Side-chain requirements of a nanobody directed at a RelE/ParE family toxin

A helical glutamate, set beside a strip of hydrophobic side chains and near several other acidic residues, marks the site examined here. It belongs to a type II toxin-antitoxin system RelE/ParE family toxin from Betaproteobacteria. All structures and outcomes are computed, and none has been checked by experiment.

Target sequence: MLHVFIQPEAAQGLEAAVDYYAQAASPALAERFLIEFETTCANLAERPGIGSLRFAHLLEGAELRTWSLTRFPFRLFYFVEGDTLNILGVEHERRNIAPVPFRSSKKPD

Starting nanobody: QVQLVESGGGLVQAGGSLRLSCAASGFTSIPRLMAWYRQAPGKEREWVAAIWKFGGITKYADSVKGRFTISRDNAKNTVYLQMNSLKPEDTAVYYCYVLHGAEYWGQGTQVTVSA

Predicted starting complex, target first:
Amino acid sequence: MLHVFIQPEAAQGLEAAVDYYAQAASPALAERFLIEFETTCANLAERPGIGSLRFAHLLEGAELRTWSLTRFPFRLFYFVEGDTLNILGVEHERRNIAPVPFRSSKKPD
Amino acid sequence: QVQLVESGGGLVQAGGSLRLSCAASGFTSIPRLMAWYRQAPGKEREWVAAIWKFGGITKYADSVKGRFTISRDNAKNTVYLQMNSLKPEDTAVYYCYVLHGAEYWGQGTQVTVSA
């Protein structure tokens, strides 16, 4: 069972999405987004190999995978290291024209 | 059963401070949104501050910005409202609120600010 770790860059993307849905629509819609995000992380922690390798070239030293949410236009970027599922990015799908290179944030020894 | 219990209300002089707490019990997972509302006598209940499960996503009503700070302790399922520079206009019953699949309300705690 992998443990989910949300890297700082992904946390920023998550914050932006939550704020957007809460402000532009309602707290209830922002909560539905979080429910799907949490469920998706749990599913990926159980079966991490189901994500696409389409963006694997954007990360050296780990196998970067991506998974799109079903009900929201967002994509998760993640990799597995040890017993940890690392969420590197939470990005709106319309921003896929110029993907930003990812950097892994490892816990201090 | 879900239960929201507010504490920390009381009487305070204008310019003073209070810290409200709301302990949320009966949830099997960390509540996604916790918030404070208030209702002054003869007025509608109004939103004061909100904080989402991922800390750093906070929002405040304009009337309290810079004076009030919302925070939460997810290990205890507890939300706090630090109220500084209190004014008589802040006198109200303060209600804890949780959104986690459904809406949940506390019974309220009285805050009275004397001139």

Numbering runs sequentially along each chain rather than by an antibody scheme. Replacements are always in the binder, and each variant is made from and compared with the parent sequence, the best design so far. Initially, that glutamate, target Glu31, touches binder Arg32, Trp52, Leu99 and the backbone of Gly101.

(1) The variant combining p.Phe54Ile, p.His100Gln and p.Ala102Gly has lower predicted affinity than the parent sequence. In CDR2, Phe54 rests against target Ile6, Leu14 and Leu34, whereas the two CDR3 positions make little or no contact. Losing the ring may matter, but the variant has no reliable pose and the changes cannot be separated.

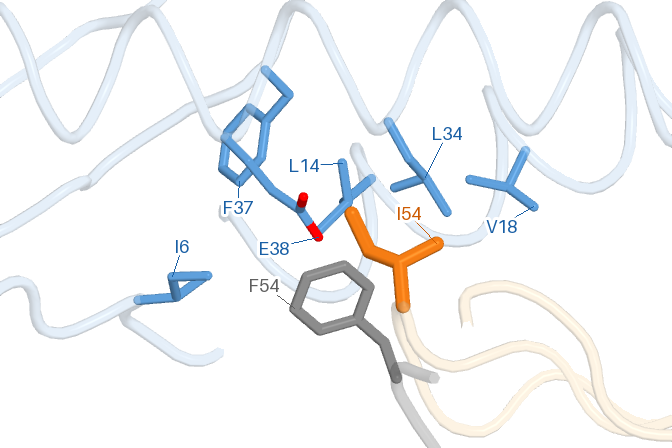
p.Phe54Ile overlaid on the parent pose near target Ile6, Leu14 and Leu34, with old side chains gray, new ones orange and target residues blue. Here and below, any dashes link polar atoms that lie close in one sampled model; the text goes by what most predictions agree on, which may be fewer bonds.

(2) With p.Ile57Tyr, the modelled complex holds together less tightly. Ile57 of CDR2 lies against target Glu15 and Val18, and the variant cannot be placed with confidence. An aromatic ring is perhaps too bulky here.

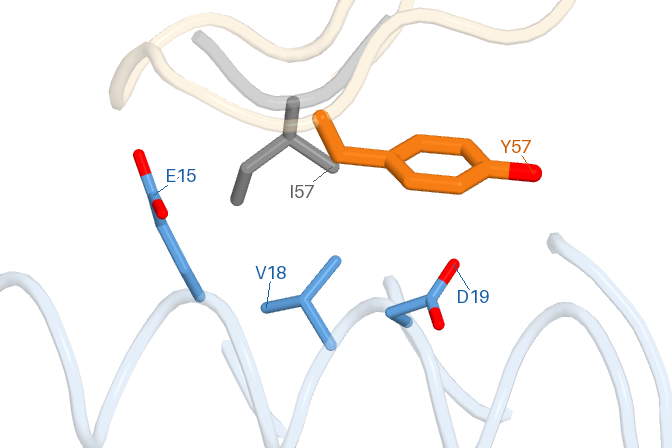
p.Ile57Tyr overlaid on the parent pose beside target Glu15, Val18 and Asp19.

(3) Following p.Ser29Thr, the target is expected to be bound about as well as before. Neither residue at this CDR1 position touches it steadily. Binder Lys59 gains contact with target Asp19 without evident benefit, and serine is retained.

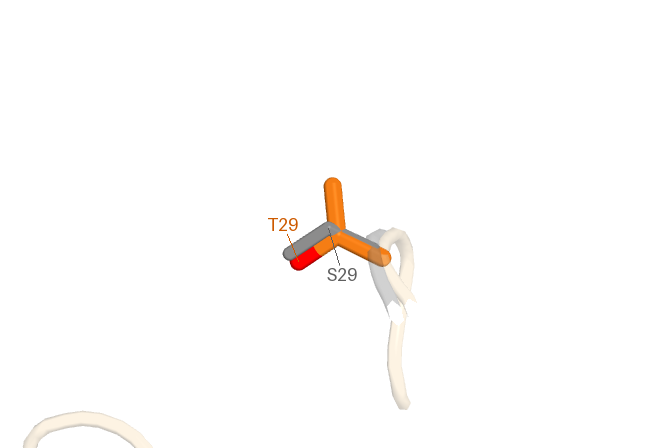
p.Ser29Thr, with no target residue near enough to be drawn.

(4) For p.Phe54Asn, p.Ile57Leu and p.Gly101Asp together, the computed result is a gain in binding. The pose shifts: Asn54 and Asp101 have no steady partners, Leu57 only grazes target Val18 and Leu34, and binder Lys53 loses its salt bridge to target Glu38. In exchange, framework Trp47 settles against target Ala22 and Pro27 and hydrogen-bonds to the Ala22 backbone. This new seating may explain the gain, which no single replacement can claim. The variant becomes the parent sequence.

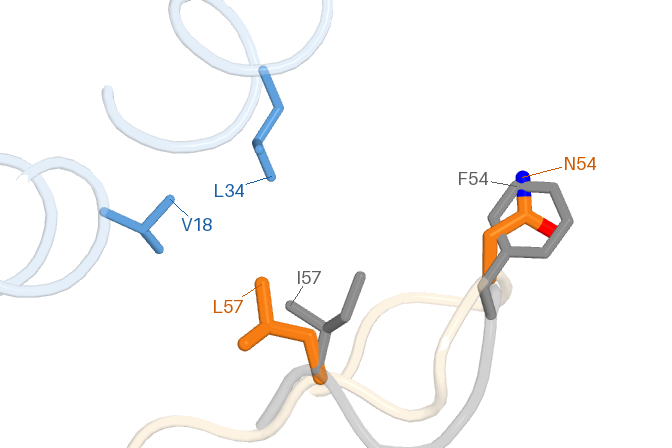
p.Phe54Asn and p.Ile57Leu near target Val18 and Leu34, with the old binder overlaid on the new pose.

(5) Introducing the reversion p.Leu57Ile decreases predicted affinity. Isoleucine packs against target Leu34, which leucine only brushes, so the contacts do not explain the loss. Leu57 stays.

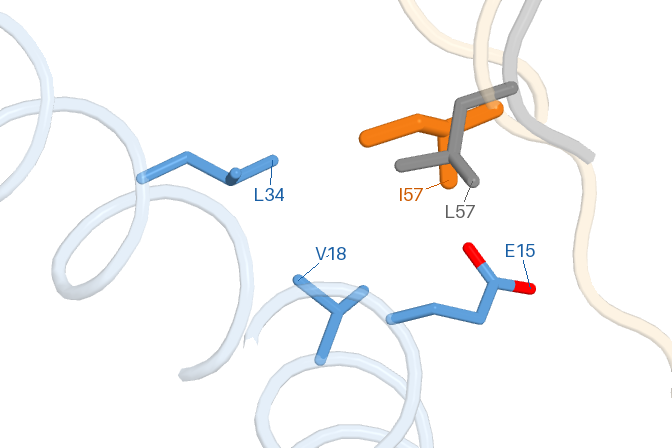
p.Leu57Ile beside target Glu15, Val18 and Leu34.

(6) The binder is altered by p.Arg32Asp, p.Leu33Pro and p.Leu99Ile, and its modelled grip is greatly loosened. In the parent's CDR1, Arg32 forms salt bridges with target Glu31 and Glu38, and Leu33 covers target Pro27. Leu99 in CDR3 meets target Ala28 and Glu31. No dependable pose remains, plausibly because aspartate repels the glutamates or proline distorts the loop.

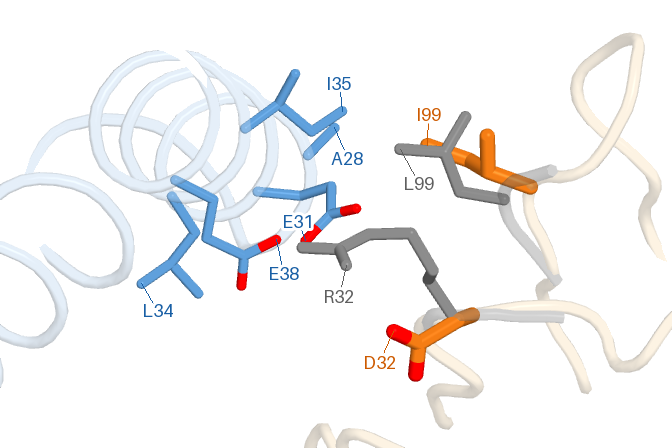
p.Leu99Ile and p.Arg32Asp overlaid on the parent pose near target Ala28, Glu31 and Glu38.

(7) The predicted affinity of the p.Arg32Met, p.Leu33Lys and p.Tyr97Ser variant is far lower. Methionine cannot form the salt bridges, lysine brings charge to the nonpolar target Pro27, and serine replaces a ring that skims target Ala28. With the pose uncertain, any of these could contribute.

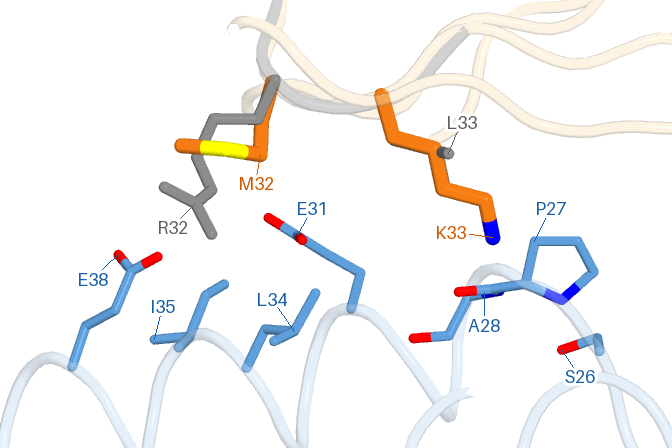
p.Arg32Met and p.Leu33Lys overlaid on the parent pose near target Pro27, Glu31 and Glu38.

(8) The complex carrying p.Arg32Tyr, p.Tyr97Gln and p.Leu99Gln is computed to be much less tight. Its pose is unresolved. The charge facing target Glu31 and Glu38 is removed, and both CDR3 side chains near target Ala28 become polar amides, so the cause may be shared.

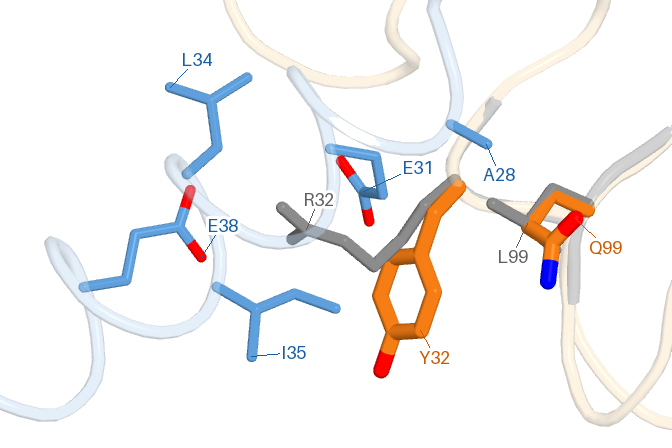
p.Arg32Tyr and p.Leu99Gln overlaid on the parent pose near target Ala28, Glu31 and Glu38.

(9) After p.Arg32Tyr, p.Leu33Glu and p.Ala50Met, the target is predicted to be bound far worse. Binder Leu33 and Ala50 both touch target Pro27. Adding charge and bulk there while removing the arginine may be too disruptive, and no credible pose emerges.

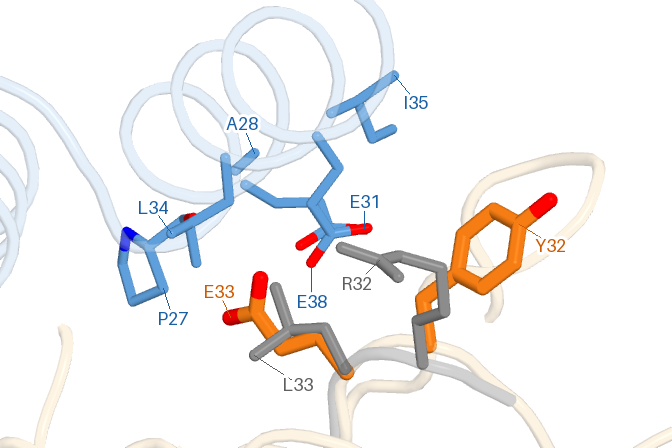
p.Arg32Tyr and p.Leu33Glu overlaid on the parent pose near target Pro27, Glu31 and Glu38.

(10) Combining p.Leu33Tyr, p.Tyr97Gln and p.Glu103Lys gives a large loss in modelled binding. Although binder Arg32 is kept, the variant finds no settled position. Tyr97 and Glu103 scarcely reach target Ala28, so suspicion falls, without proof, on the larger ring at target Pro27.

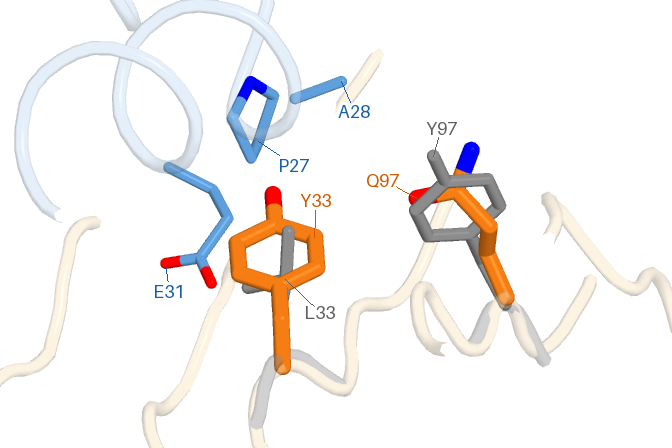
p.Leu33Tyr and p.Tyr97Gln overlaid on the parent pose near target Pro27, Ala28 and Glu31.

(11) Introducing p.Arg32Lys alone sharply decreases predicted affinity. The pose becomes unreliable despite the conserved charge. Arginine's longer reach and broad guanidinium group probably let it engage target Glu31 and Glu38 together in a way that lysine cannot.

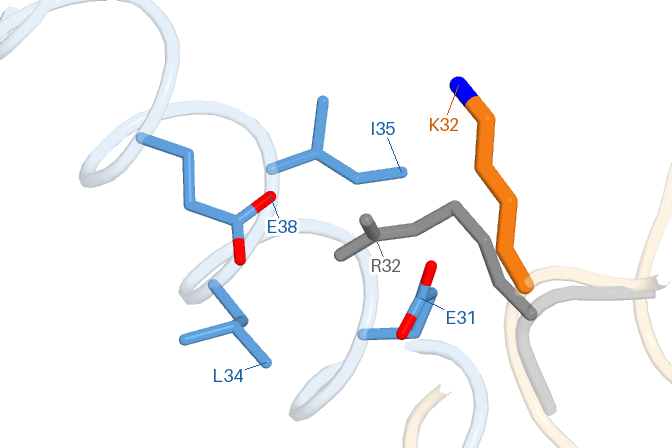
p.Arg32Lys beside target Glu31, Leu34, Ile35 and Glu38.

(12) With p.Trp52Phe, p.Leu57Ser and p.Lys59Glu in CDR2, the computed grip is much loosened. Trp52 spans target Pro27, Ala30, Glu31 and Leu34 and hydrogen-bonds to Glu31, while Lys59 pairs with target Glu15 and Asp19. Phenylalanine lacks the hydrogen-bond donor, serine offers little packing, and glutamate would face like charges. All may contribute to the lack of a trustworthy pose.

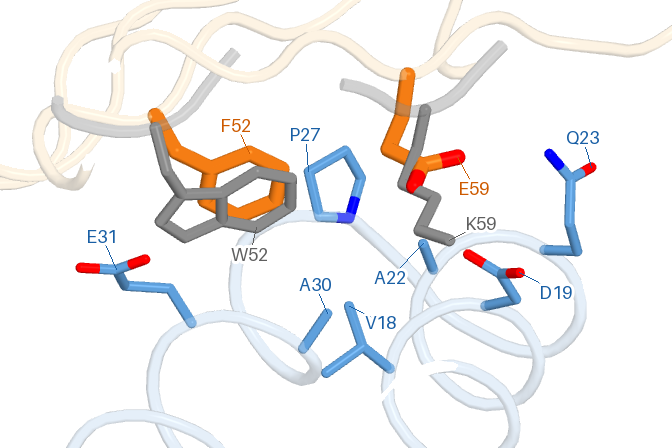
p.Trp52Phe and p.Lys59Glu near target Asp19, Pro27, Ala30 and Glu31.

(13) The p.Leu33Ile variant has far lower predicted affinity. It cannot be confidently placed, although size and hydrophobicity are unchanged. Branching next to the backbone may spoil the fit on target Pro27 or alter the CDR1 loop, suggesting that shape matters here.

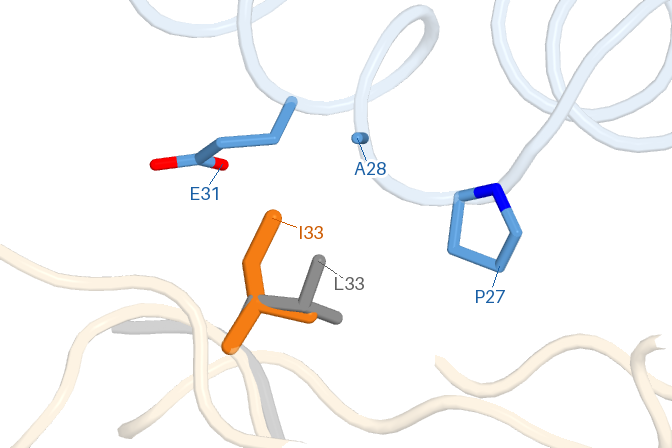
p.Leu33Ile overlaid on the parent pose near target Pro27, Ala28 and Glu31.

(14) The complex with p.Leu33Tyr, p.Trp52Tyr and p.Glu103Met is modelled as much weaker. Two side chains that meet target Pro27 change shape at once, along with a peripheral CDR3 residue. The pose is again undefined, consistent with a need for close fit around the proline.

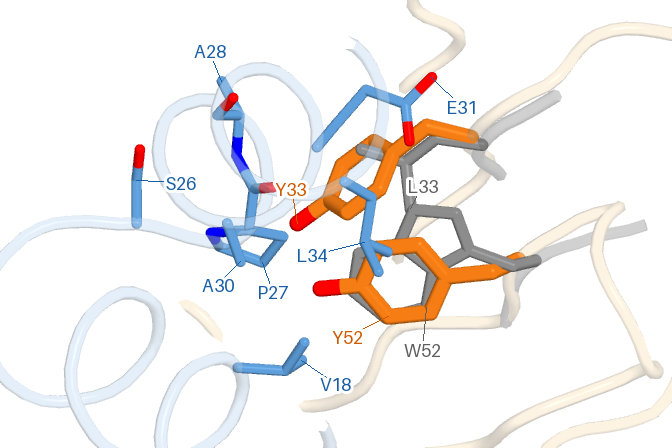
p.Trp52Tyr and p.Leu33Tyr overlaid on the parent pose near target Pro27, Ala30 and Glu31.

(15) Following p.Gly55Leu, p.Leu57Ile and p.Leu99Asp, the target is expected to be bound better. Leu55 lightly touches target Leu14 where glycine had no steady contact, Ile57 packs against target Glu15 and Val18, and Asp99 only brushes target Ala28. Binder Asn54 gains a hydrogen bond to target Glu38, while Trp52 loses its bond to target Glu31 but reaches Val18. Since p.Leu57Ile alone is unfavorable, its effect seems to depend on, or be outweighed by, the other changes. All three enter the parent sequence.

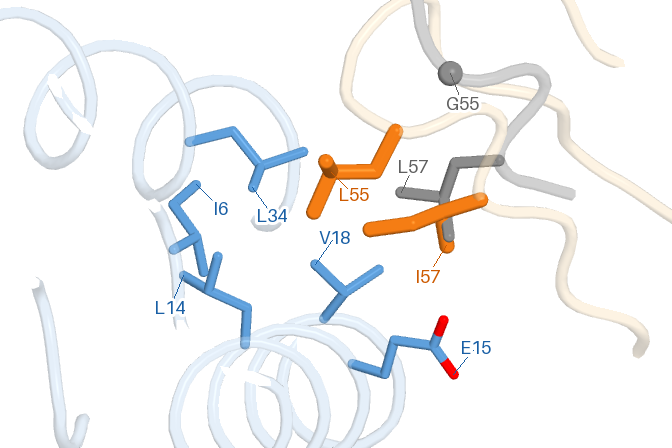
p.Leu57Ile and p.Gly55Leu near target Leu14, Glu15 and Val18.

(16) For p.Asn54Thr, the computed result is a large gain in binding. Threonine keeps the hydrogen bond to target Glu38 and the contact with Leu34, and also packs against Glu38, while binder Leu55 reaches target Ile6. A hydroxyl paired with a methyl group appears to suit this boundary between acidic and hydrophobic surface. The replacement is carried forward.

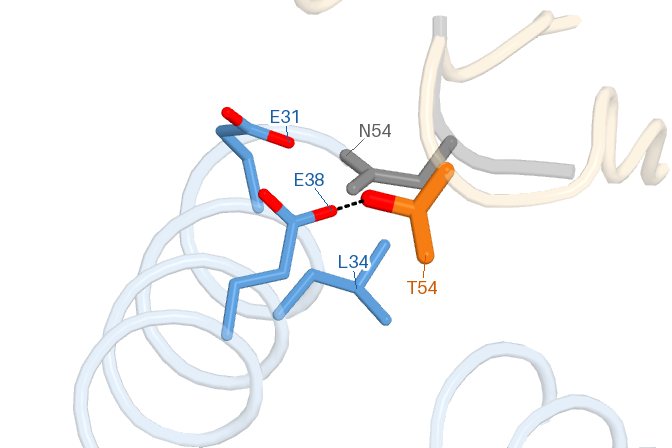
p.Asn54Thr beside target Glu31, Leu34 and Glu38.

(17) Introducing p.Arg32Tyr, p.Thr54Met and p.Lys59Asn decreases predicted affinity. Tyr32 still touches target Glu31 but forms no salt bridges. Met54 reaches target Phe37 but gives up the Glu38 hydrogen bond, and Asn59 trades a salt bridge with target Glu15 for hydrogen bonds to Asp19 and Gln23. Binder Asp99 also approaches the like-charged target Glu31, and Trp47 loses its backbone hydrogen bond. The new contacts apparently fail to repay these polar losses.

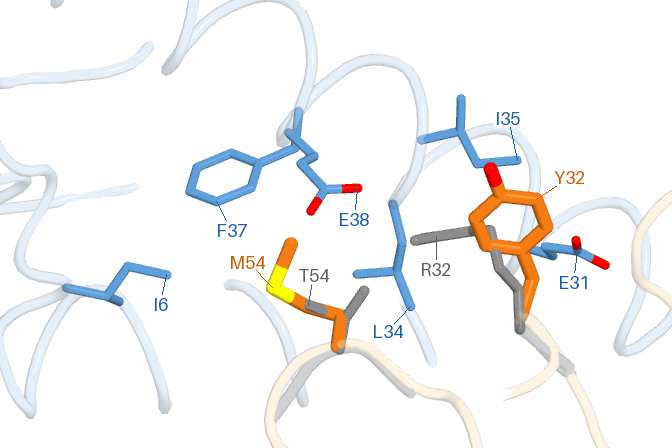
p.Thr54Met and p.Arg32Tyr near target Glu31, Leu34, Phe37 and Glu38.

(18) The binder is altered by p.Leu33Met, p.Leu55Met and p.Ile57Val, and its predicted grip is greatly loosened. In the parent, Leu33 meets target Pro27 and Glu31, Leu55 meets target Ile6 and Ala11, and Ile57 meets target Glu15 and Val18. All three remain hydrophobic, yet no convincing pose survives, again suggesting that shape matters at one or more of them.

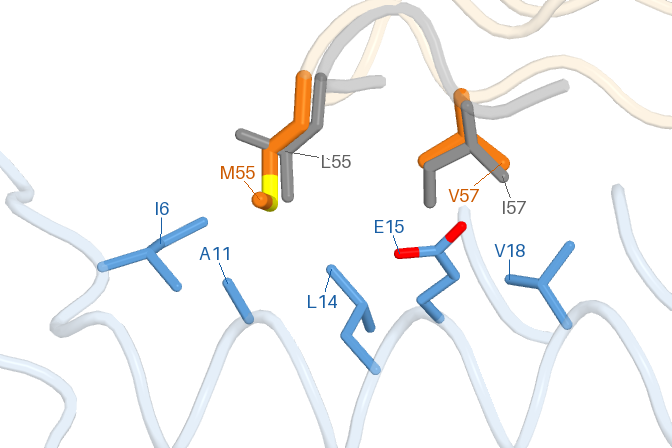
p.Leu55Met and p.Ile57Val near target Ile6, Ala11, Glu15 and Val18.

The best design overall is variant 16, which has a confidently modelled interface and is predicted to bind far better than the starting nanobody. It carries p.Phe54Thr, p.Gly55Leu, p.Leu99Asp and p.Gly101Asp, with position 57 back at isoleucine.

Final sequence: QVQLVESGGGLVQAGGSLRLSCAASGFTSIPRLMAWYRQAPGKEREWVAAIWKTLGITKYADSVKGRFTISRDNAKNTVYLQMNSLKPEDTAVYYCYVDHDAEYWGQGTQVTVSA

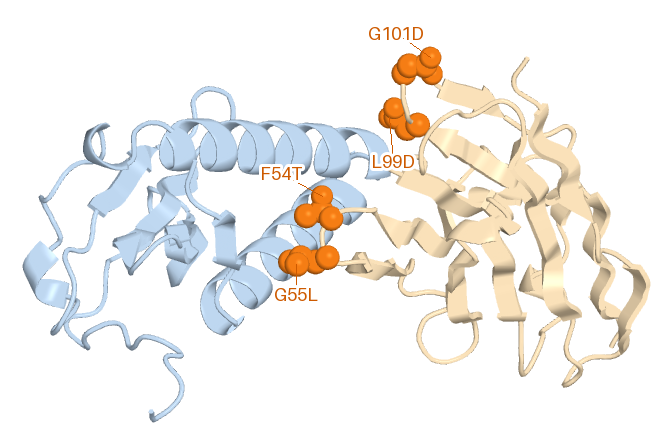
The final complex, with the target pale blue, the binder pale orange and side chains that differ from the start as orange spheres.

The predictions favor a binder that combines positive charge with closely fitted hydrophobic side chains. Arginine at binder position 32 bridges target Glu31 and Glu38, and Lys59 pairs with target Glu15. Binder Leu33, Trp47, Ala50 and Trp52 surround target Pro27, with Trp52 extending to Val18 and Leu34. At position 54, threonine is preferred to asparagine for packing while hydrogen-bonding to target Glu38. Binder Leu55 and Ile57 cover target Ile6, Ala11, Glu15 and Val18, although the preference at 57 may depend on context. Binder Asp99 forms a salt bridge with the target's own Arg32, but its separate contribution is untested.

The models most clearly disfavor lysine at 32, isoleucine at 33 and, in the starting design, tyrosine at 57. Combined replacements also argue, less directly, against removing either positive charge or shrinking Trp52. At this site, even a chemically conservative replacement can carry a large predicted cost.